Student: The target is an acylphosphatase from Bacteroidota, possibly just one domain of it: MKKTISIFVSGKVQGVCYRQSTKSRAIEFGITGFVQNLKNGNVHIIATGTDLQLSQLIEWCRHGPDAAIVQNVEVTEIPLQEFDSFKIIRF

The starting binder is a nanobody: EVQLVESGGGVVQPGGSLRLSCAASGFTFSEYVMHWVRQAPGKGPEWVSSILGEESVALYADSVKGRFTISRDNSKNTLYLQMNSLRPEDTALYYCARTEDLRYIIPGNLEYIDYSSQGTLVTVSS

Modelled complex:
Amino acid sequence: MKKTISIFVSGKVQGVCYRQSTKSRAIEFGITGFVQNLKNGNVHIIATGTDLQLSQLIEWCRHGPDAAIVQNVEVTEIPLQEFDSFKIIRF
Amino acid sequence: EVQLVESGGGVVQPGGSLRLSCAASGFTFSEYVMHWVRQAPGKGPEWVSSILGEESVALYADSVKGRFTISRDNSKNTLYLQMNSLRPEDTALYYCARTEDLRYIIPGNLEYIDYSSQGTLVTVSS
Repeated sequence: MKKTISIFVSGKVQGVCYRQSTKSRAIEFGITGFVQNLKNGNVHIIATGTDLQLSQLIEWCRHGPDAAIVQNVEVTEIPLQEFDSFKIIRF
Repeated sequence: EVQLVESGGGVVQPGGSLRLSCAASGFTFSEYVMHWVRQAPGKGPEWVSSILGEESVALYADSVKGRFTISRDNSKNTLYLQMNSLRPEDTALYYCARTEDLRYIIPGNLEYIDYSSQGTLVTVSS
């Protein structure tokens, strides 16, 4: 029933509250996992939830917060991972 | 000079346990994602587990989930893999690897590894 996806978001997506907004939406949709900034300028999300929950997050990611300019959203299914919460992770 | 040196391999019976270590030097360990990868005889590399730097969030392949635990001690620049309930199919050369991010948790993406250790052999047999 649950699955885990990896989402890479490119564009003007760092320094625009993308991570904070993602956390808020993930919690709202019932999704666990994490979001982080990558050194290459992308935002990376690992998200665990049902198909319906994940579809909501993916659609939101295509738009992002008001200040973001999303150019691409790449989604890949990965082996199921279990998380207790949804976190913002710093590197 | 980046170095990764692993240890802890050996021969163990099915159901047994081993703990692998990987000592890192030459880079800021806490800033990198660390991985365990294994390669069984005659097979290609298989991703086993990954762990993020500061938050220590861990990810596992389905084949090892519930049996293996990845961990790191950033104060000692050391990566660990605790392997419990070992099975004959876990027999492989195990090595640690470094990447800048998690793109390498998908089996086919191992080409993004910039540094890896030589490997330590784990043999699970009666």

Where do they meet?

Tutor: On the target's strands and neighboring loops. Numbering runs sequentially along each chain, not by an antibody scheme. In and just after the binder's CDR2 loop, L52, V57 and L59 cover a largely hydrophobic patch that includes target F34, F83 and I89. From CDR3, L102 meets target F34 and H44, R103 meets F8, and I106 meets I78. None of these binders has been made or assayed; structures and binding effects alike are predictions.

Student: What does V57->A + L59->F do?

Tutor: It is predicted to diminish binding sharply. Binder V57 rests on target F34 and F83, and L59 on Q81 and F83. With one shrunk and the other enlarged, no reliable pose emerges. The patch may need shape as well as hydrophobicity, though either edit could be responsible. The starting design remains the incumbent, our best so far.

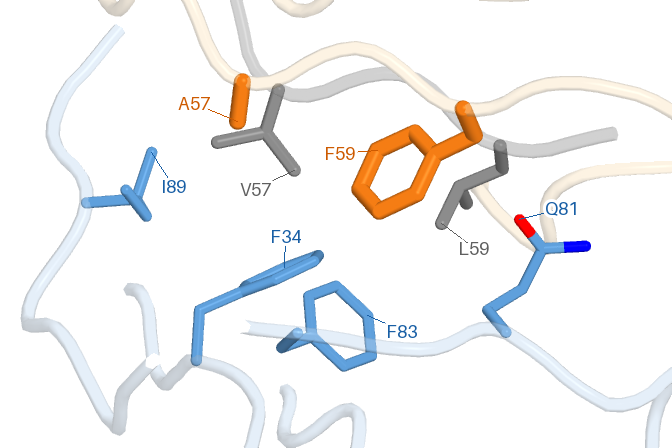
V57->A + L59->F by target F34, Q81, F83 and I89, with old side chains gray, new ones orange and target residues blue. Only one of the repeated predictions is pictured each time, with dashes for its possible hydrogen bonds; the description keeps to bonds found in a majority of the models.

Student: And E55->W + L59->R?

Tutor: That variant ranks far lower. In the incumbent, E55 of CDR2 lies against target I89, but the variant cannot be placed with confidence. Tryptophan adds bulk, while arginine brings a charge that plausibly suits target F83 poorly.

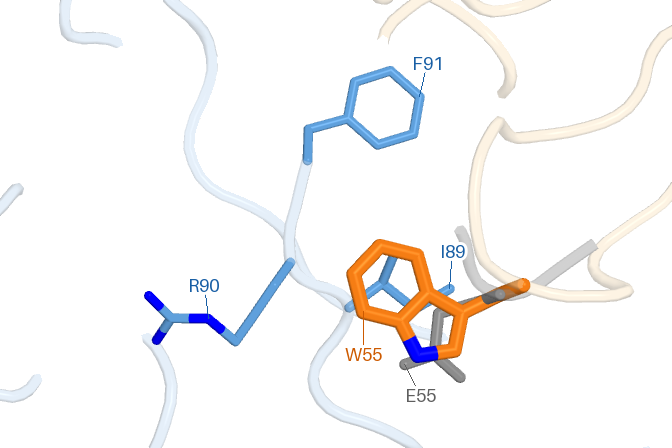
E55->W, laid onto the earlier pose, with target I89, R90 and F91.

Student: What about E31->W + L59->H?

Tutor: It is computed to be strongly unfavorable. E31, in CDR1, only grazes target K39 and F91, and the variant has no dependable pose. These variants all replace binder L59, which casts suspicion on that change without isolating it.

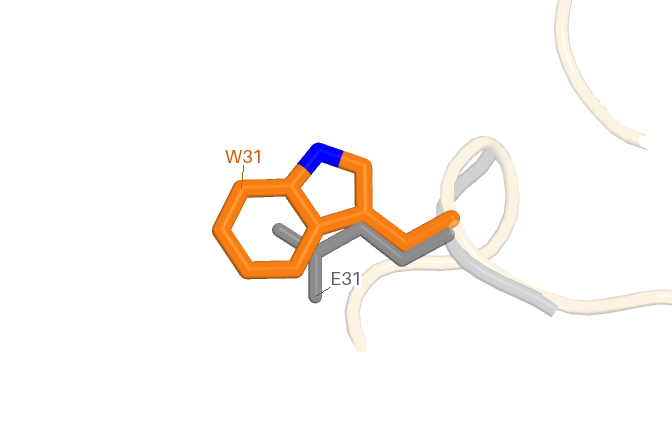
E31->W, laid onto the earlier pose, with no target residue near enough to draw.

Student: How does E54->M + S56->G fare?

Tutor: It is predicted to boost binding, and becomes the incumbent. In CDR2, E54 only brushes target R90, whereas methionine lays its flexible, nonpolar chain on F91. Binder position 56 has no lasting contact either way, though glycine could ease the loop's turn. Neither edit can claim the gain alone.

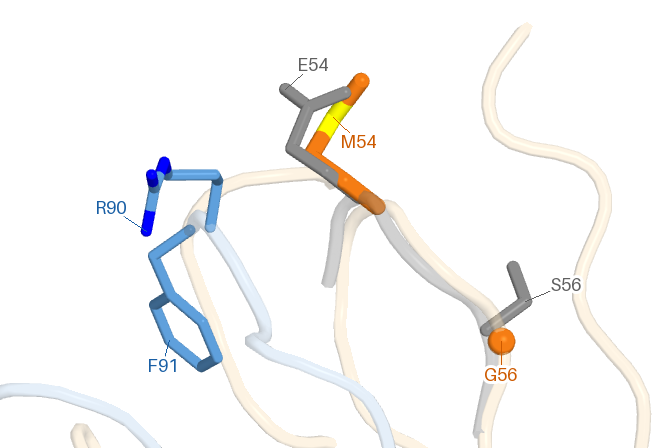
E54->M + S56->G with target R90 and F91.

Student: From there, E55->D + P107->L?

Tutor: Predicted binding is essentially unchanged, so the incumbent stays. The shorter D55 still meets target I89. In CDR3, L107 touches target I78 where proline touches P79, and binder Y104 gains a hydrogen bond to target E74. New contacts need not bring a net gain.

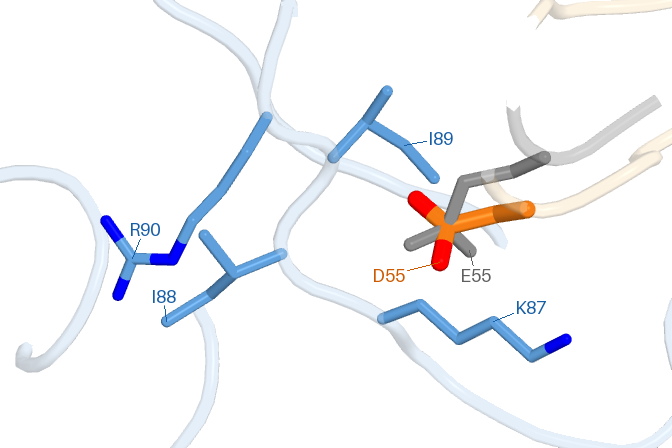
E55->D with target K87, I88, I89 and R90.

Student: What happens with L52->K + I105->L?

Tutor: The variant is predicted to bind much more weakly, and has no trustworthy pose. Binder L52 sits on target F34 and I89, while I105 in CDR3 only skims I46 and I78. The cost of burying lysine's charge among nonpolar groups seems the likelier cause.

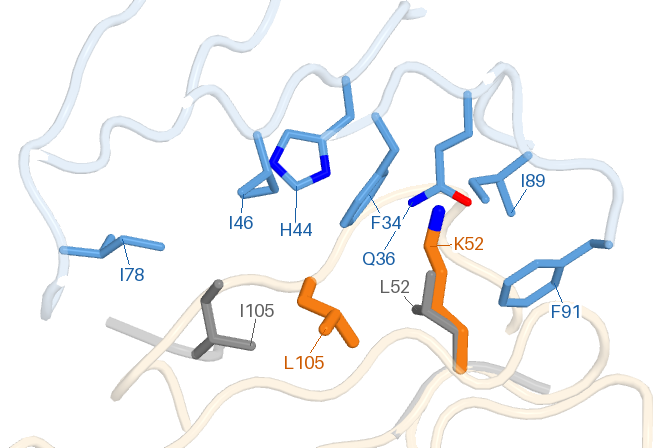
L52->K + I105->L, laid onto the earlier pose, with target F34, I46, I78 and I89.

Student: And E55->Y + I105->T?

Tutor: This ranks far below the incumbent. A large ring replaces the glutamate beside target I89, and a small polar residue replaces the isoleucine near target I46 and I78. Without a reliable pose, contacts cannot say which matters.

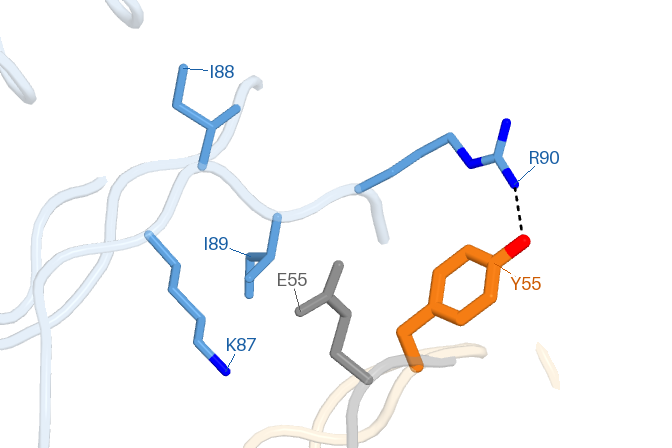
E55->Y with target K87, I88, I89 and R90.

Student: What of P107->F + L110->F?

Tutor: It is predicted to boost binding greatly, and both CDR3 edits join the incumbent. Where proline touches target P79, F107 spreads across S6, F8, T76 and I78. Binder position 110 makes no steady contact before or after, so the broad ring at 107 is the likelier contributor, though it is not isolated. The pose also shifts: binder L59 gains target F34, E100 gains K39, E55 moves from I89 to K87, and R103 leaves F8.

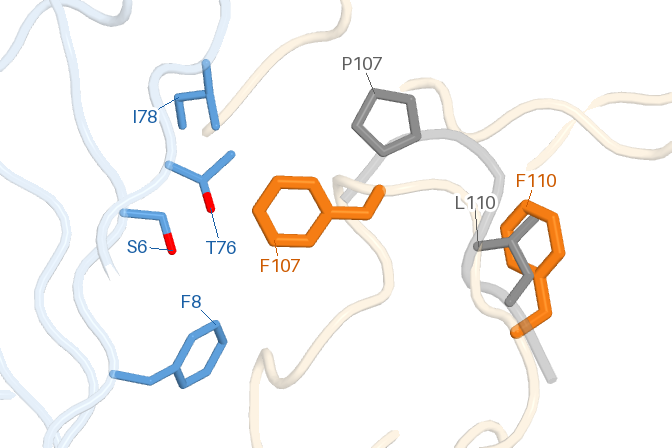
P107->F + L110->F, with the old binder laid onto the new pose, by target S6, F8, T76 and I78.

Student: How about L59->K + Y104->V?

Tutor: The pair is computed to be highly unfavorable. Binder L59 now covers target F34, Q81 and F83, and Y104 in CDR3 leans on F8. Adding charge at one aromatic patch and removing a ring from the other could both hurt; no convincing pose remains.

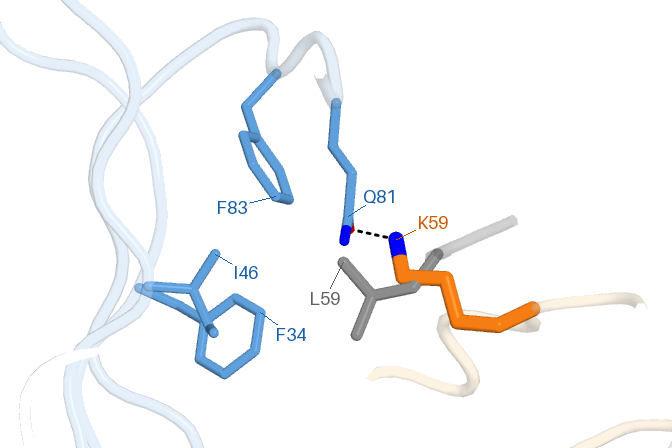
L59->K with target F34, I46, Q81 and F83.

Student: And Y104->D + I105->L?

Tutor: It ranks much lower. Aspartate loses tyrosine's contact with target F8 and may be repelled by nearby E74. Binder position 105 has no steady contact in either form. Elsewhere, binder L59 leaves target F83, R103 leaves L38, and D101 loses its hydrogen bond to the K39 backbone.

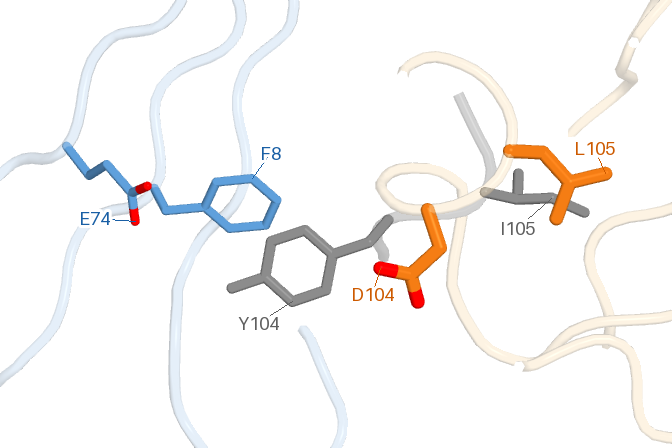
Y104->D + I105->L with target F8 and E74.

Student: What does M54->E + Y104->K give?

Tutor: A variant predicted to bind more tightly, and a new incumbent. K104 keeps the contact with target F8 and adds a salt bridge to E74, although binder R103 leaves target L38. Lysine's hydrocarbon stem and positive tip seem suited to a ring beside an acid. Binder M54 has no steady contact by now, and the restored glutamate only grazes target F91, so lysine probably matters more.

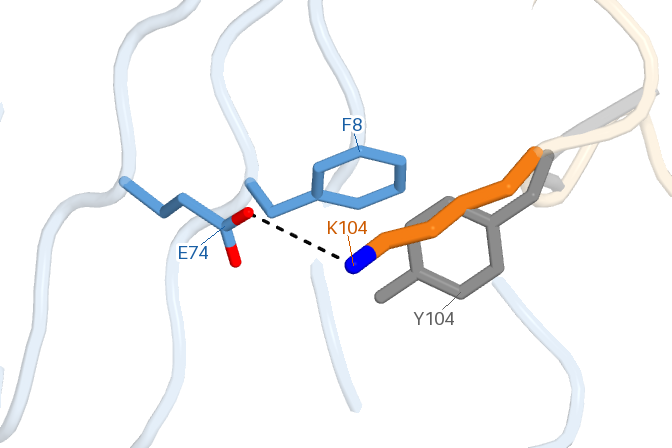
Y104->K with target F8 and E74.

Student: Then L59->Y + K104->I?

Tutor: That is predicted to diminish binding severely, with no credible pose. Isoleucine cannot keep the salt bridge to target E74, and tyrosine may be too large for leucine's place on target F34, Q81 and F83.

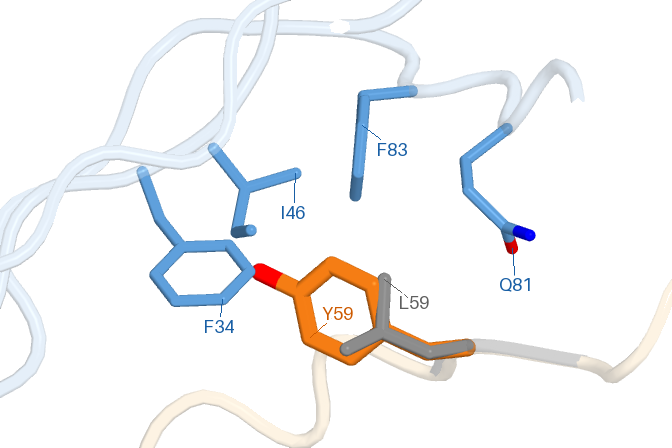
L59->Y, laid onto the earlier pose, with target F34, I46, Q81 and F83.

Student: What about L52->F + K104->I?

Tutor: It also ranks far lower. F52 keeps target F34 and adds I89 and F91, but I104 trades target F8 and E74 for H44. Binder L59, E100 and R103 lose target F34, K39 and N40, respectively. Any benefit from the ring appears outweighed.

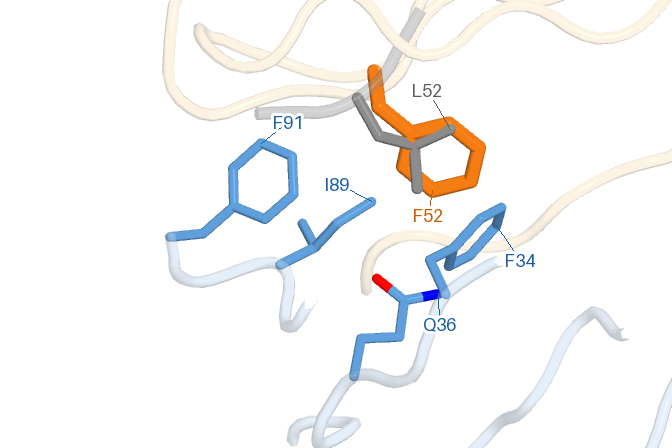
L52->F with target F34, Q36, I89 and F91.

Student: And E31->R + V57->W?

Tutor: The variant is predicted to bind far more weakly. Binder E31 now rests on target F91, which arginine hardly reaches. V57 fits against target F34, F83 and I89; tryptophan keeps only F83 and adds K87. Binder L59 loses target F83, and L102 its backbone hydrogen bond to Q36, suggesting that the bulk displaces other contacts.

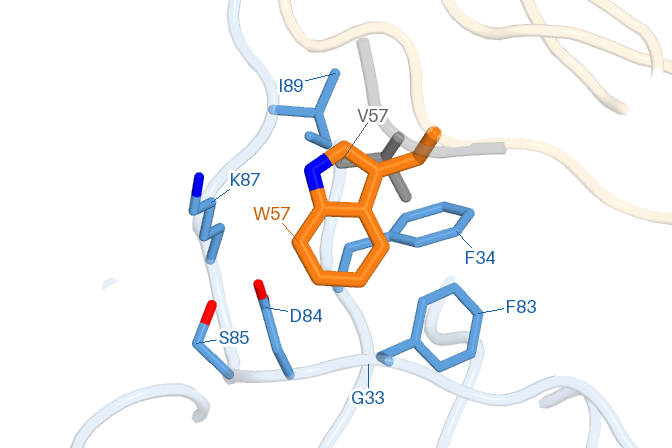
V57->W with target F34, F83, K87 and I89.

Student: How does E100->D + F107->A compare?

Tutor: It is computed to be very unfavorable. In CDR3, D100 turns simple contact with target K39 into a salt bridge, and binder L52 gains target F91. But alanine gives up the ring's hold on target S6, T76 and I78, supporting the inference that F107 is an anchor.

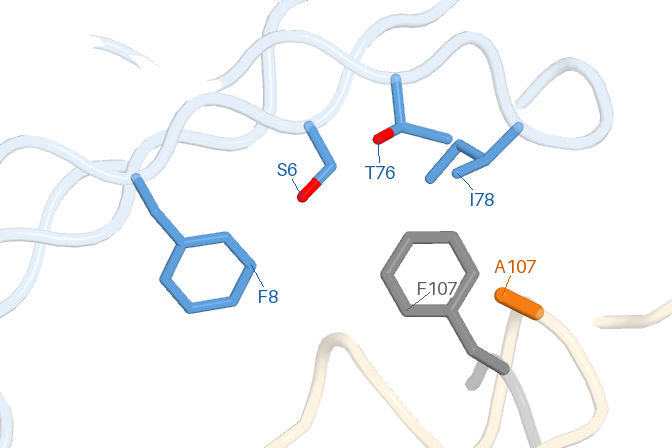
F107->A with target S6, F8, T76 and I78.

Student: What happens with V57->Y + R103->Y?

Tutor: It ranks far lower. Y57 exchanges target I89 for K87 and hydrogen bonds to D84 and S85, while Y103 meets target F8 and L38 instead of N40. Yet binder L59 loses target F83 and L102 its bond to Q36, just as with tryptophan at 57. A large ring there may disrupt more than it adds.

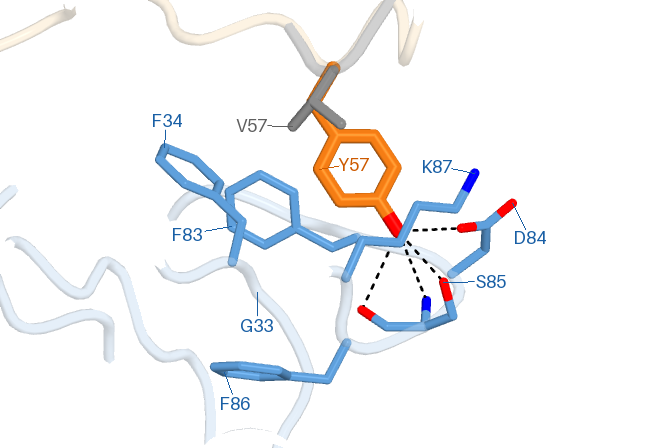
V57->Y with target F34, F83, D84, S85 and K87.

Student: And G53->Y + L59->I?

Tutor: This is predicted to diminish binding. G53 in CDR2 makes a backbone-to-backbone hydrogen bond with target F91; tyrosine instead bonds to Q36 and touches I89 and R90. I59, branching closer to the backbone than leucine, keeps target Q81 and F83 but misses F34. Target I89 passes from binder V57 to E55, and binder L102 loses its bond to Q36, perhaps through competition with tyrosine.

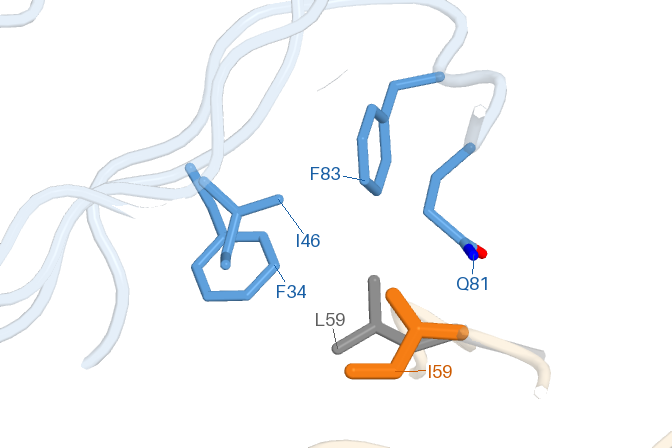
L59->I with target F34, I46, Q81 and F83.

Student: What about L102->F + K104->I?

Tutor: It is computed to be strongly unfavorable. F102 keeps the backbone bond to target Q36 but swings from H44 and I46 to L38, K39 and F91. I104 takes the vacated spot, abandoning target F8 and E74. Binder D101 and I106 gain contacts, while L59, E100 and R103 lose some. Every variant containing K104->I ranks far lower, though each carries another edit.

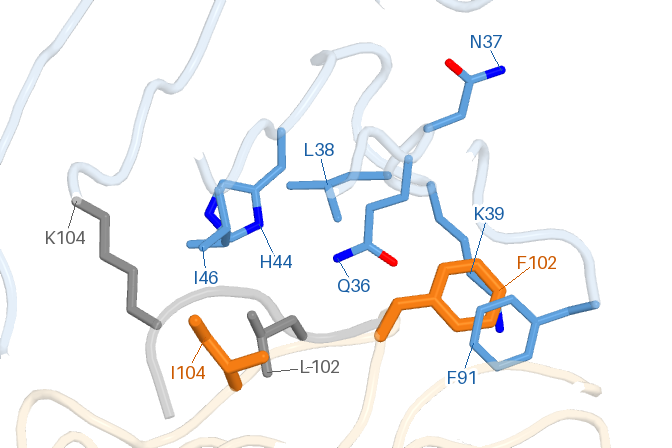
L102->F + K104->I with target Q36, L38, K39, H44, I46 and F91.

Student: Which design comes out best overall?

Tutor: The incumbent carrying S56->G + Y104->K + P107->F + L110->F, with position 54 back to glutamate. It ranks far higher than the start, with a confidently predicted interface: EVQLVESGGGVVQPGGSLRLSCAASGFTFSEYVMHWVRQAPGKGPEWVSSILGEEGVALYADSVKGRFTISRDNSKNTLYLQMNSLRPEDTALYYCARTEDLRKIIFGNFEYIDYSSQGTLVTVSS

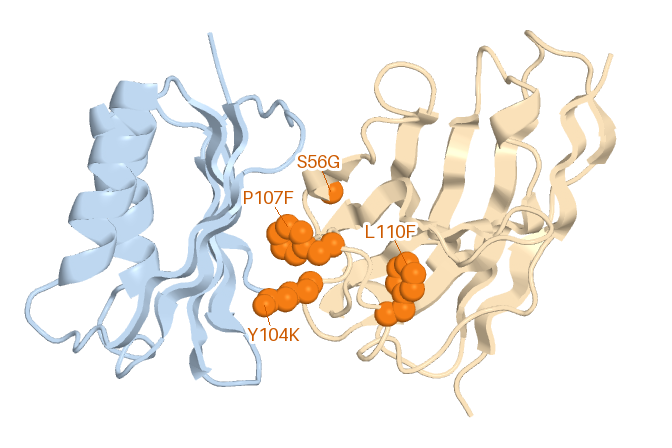
The final complex, target pale blue and binder pale orange, with side chains that differ from the start as orange spheres.

Student: So what does this target want from a binder?

Tutor: Edits come in pairs, so individual preferences are inferred. The predictions favor medium-sized aliphatic side chains, binder L52, V57 and L59, over the patch formed by target F34, F83 and I89, with G53 bonding to the target's F91 backbone. In CDR3, they favor leucine at 102 on target H44 and I46, its backbone bonded to Q36; a long, positive side chain at 104 spanning target F8 and E74; and an aromatic ring at 107 over target S6, T76 and I78.

They disfavor charge at binder 52 or 59, large rings at 57 or 59, acidic or beta-branched residues at 104, and trimming 107 to alanine. Above all, they favor keeping these core contacts over adding new ones at their expense.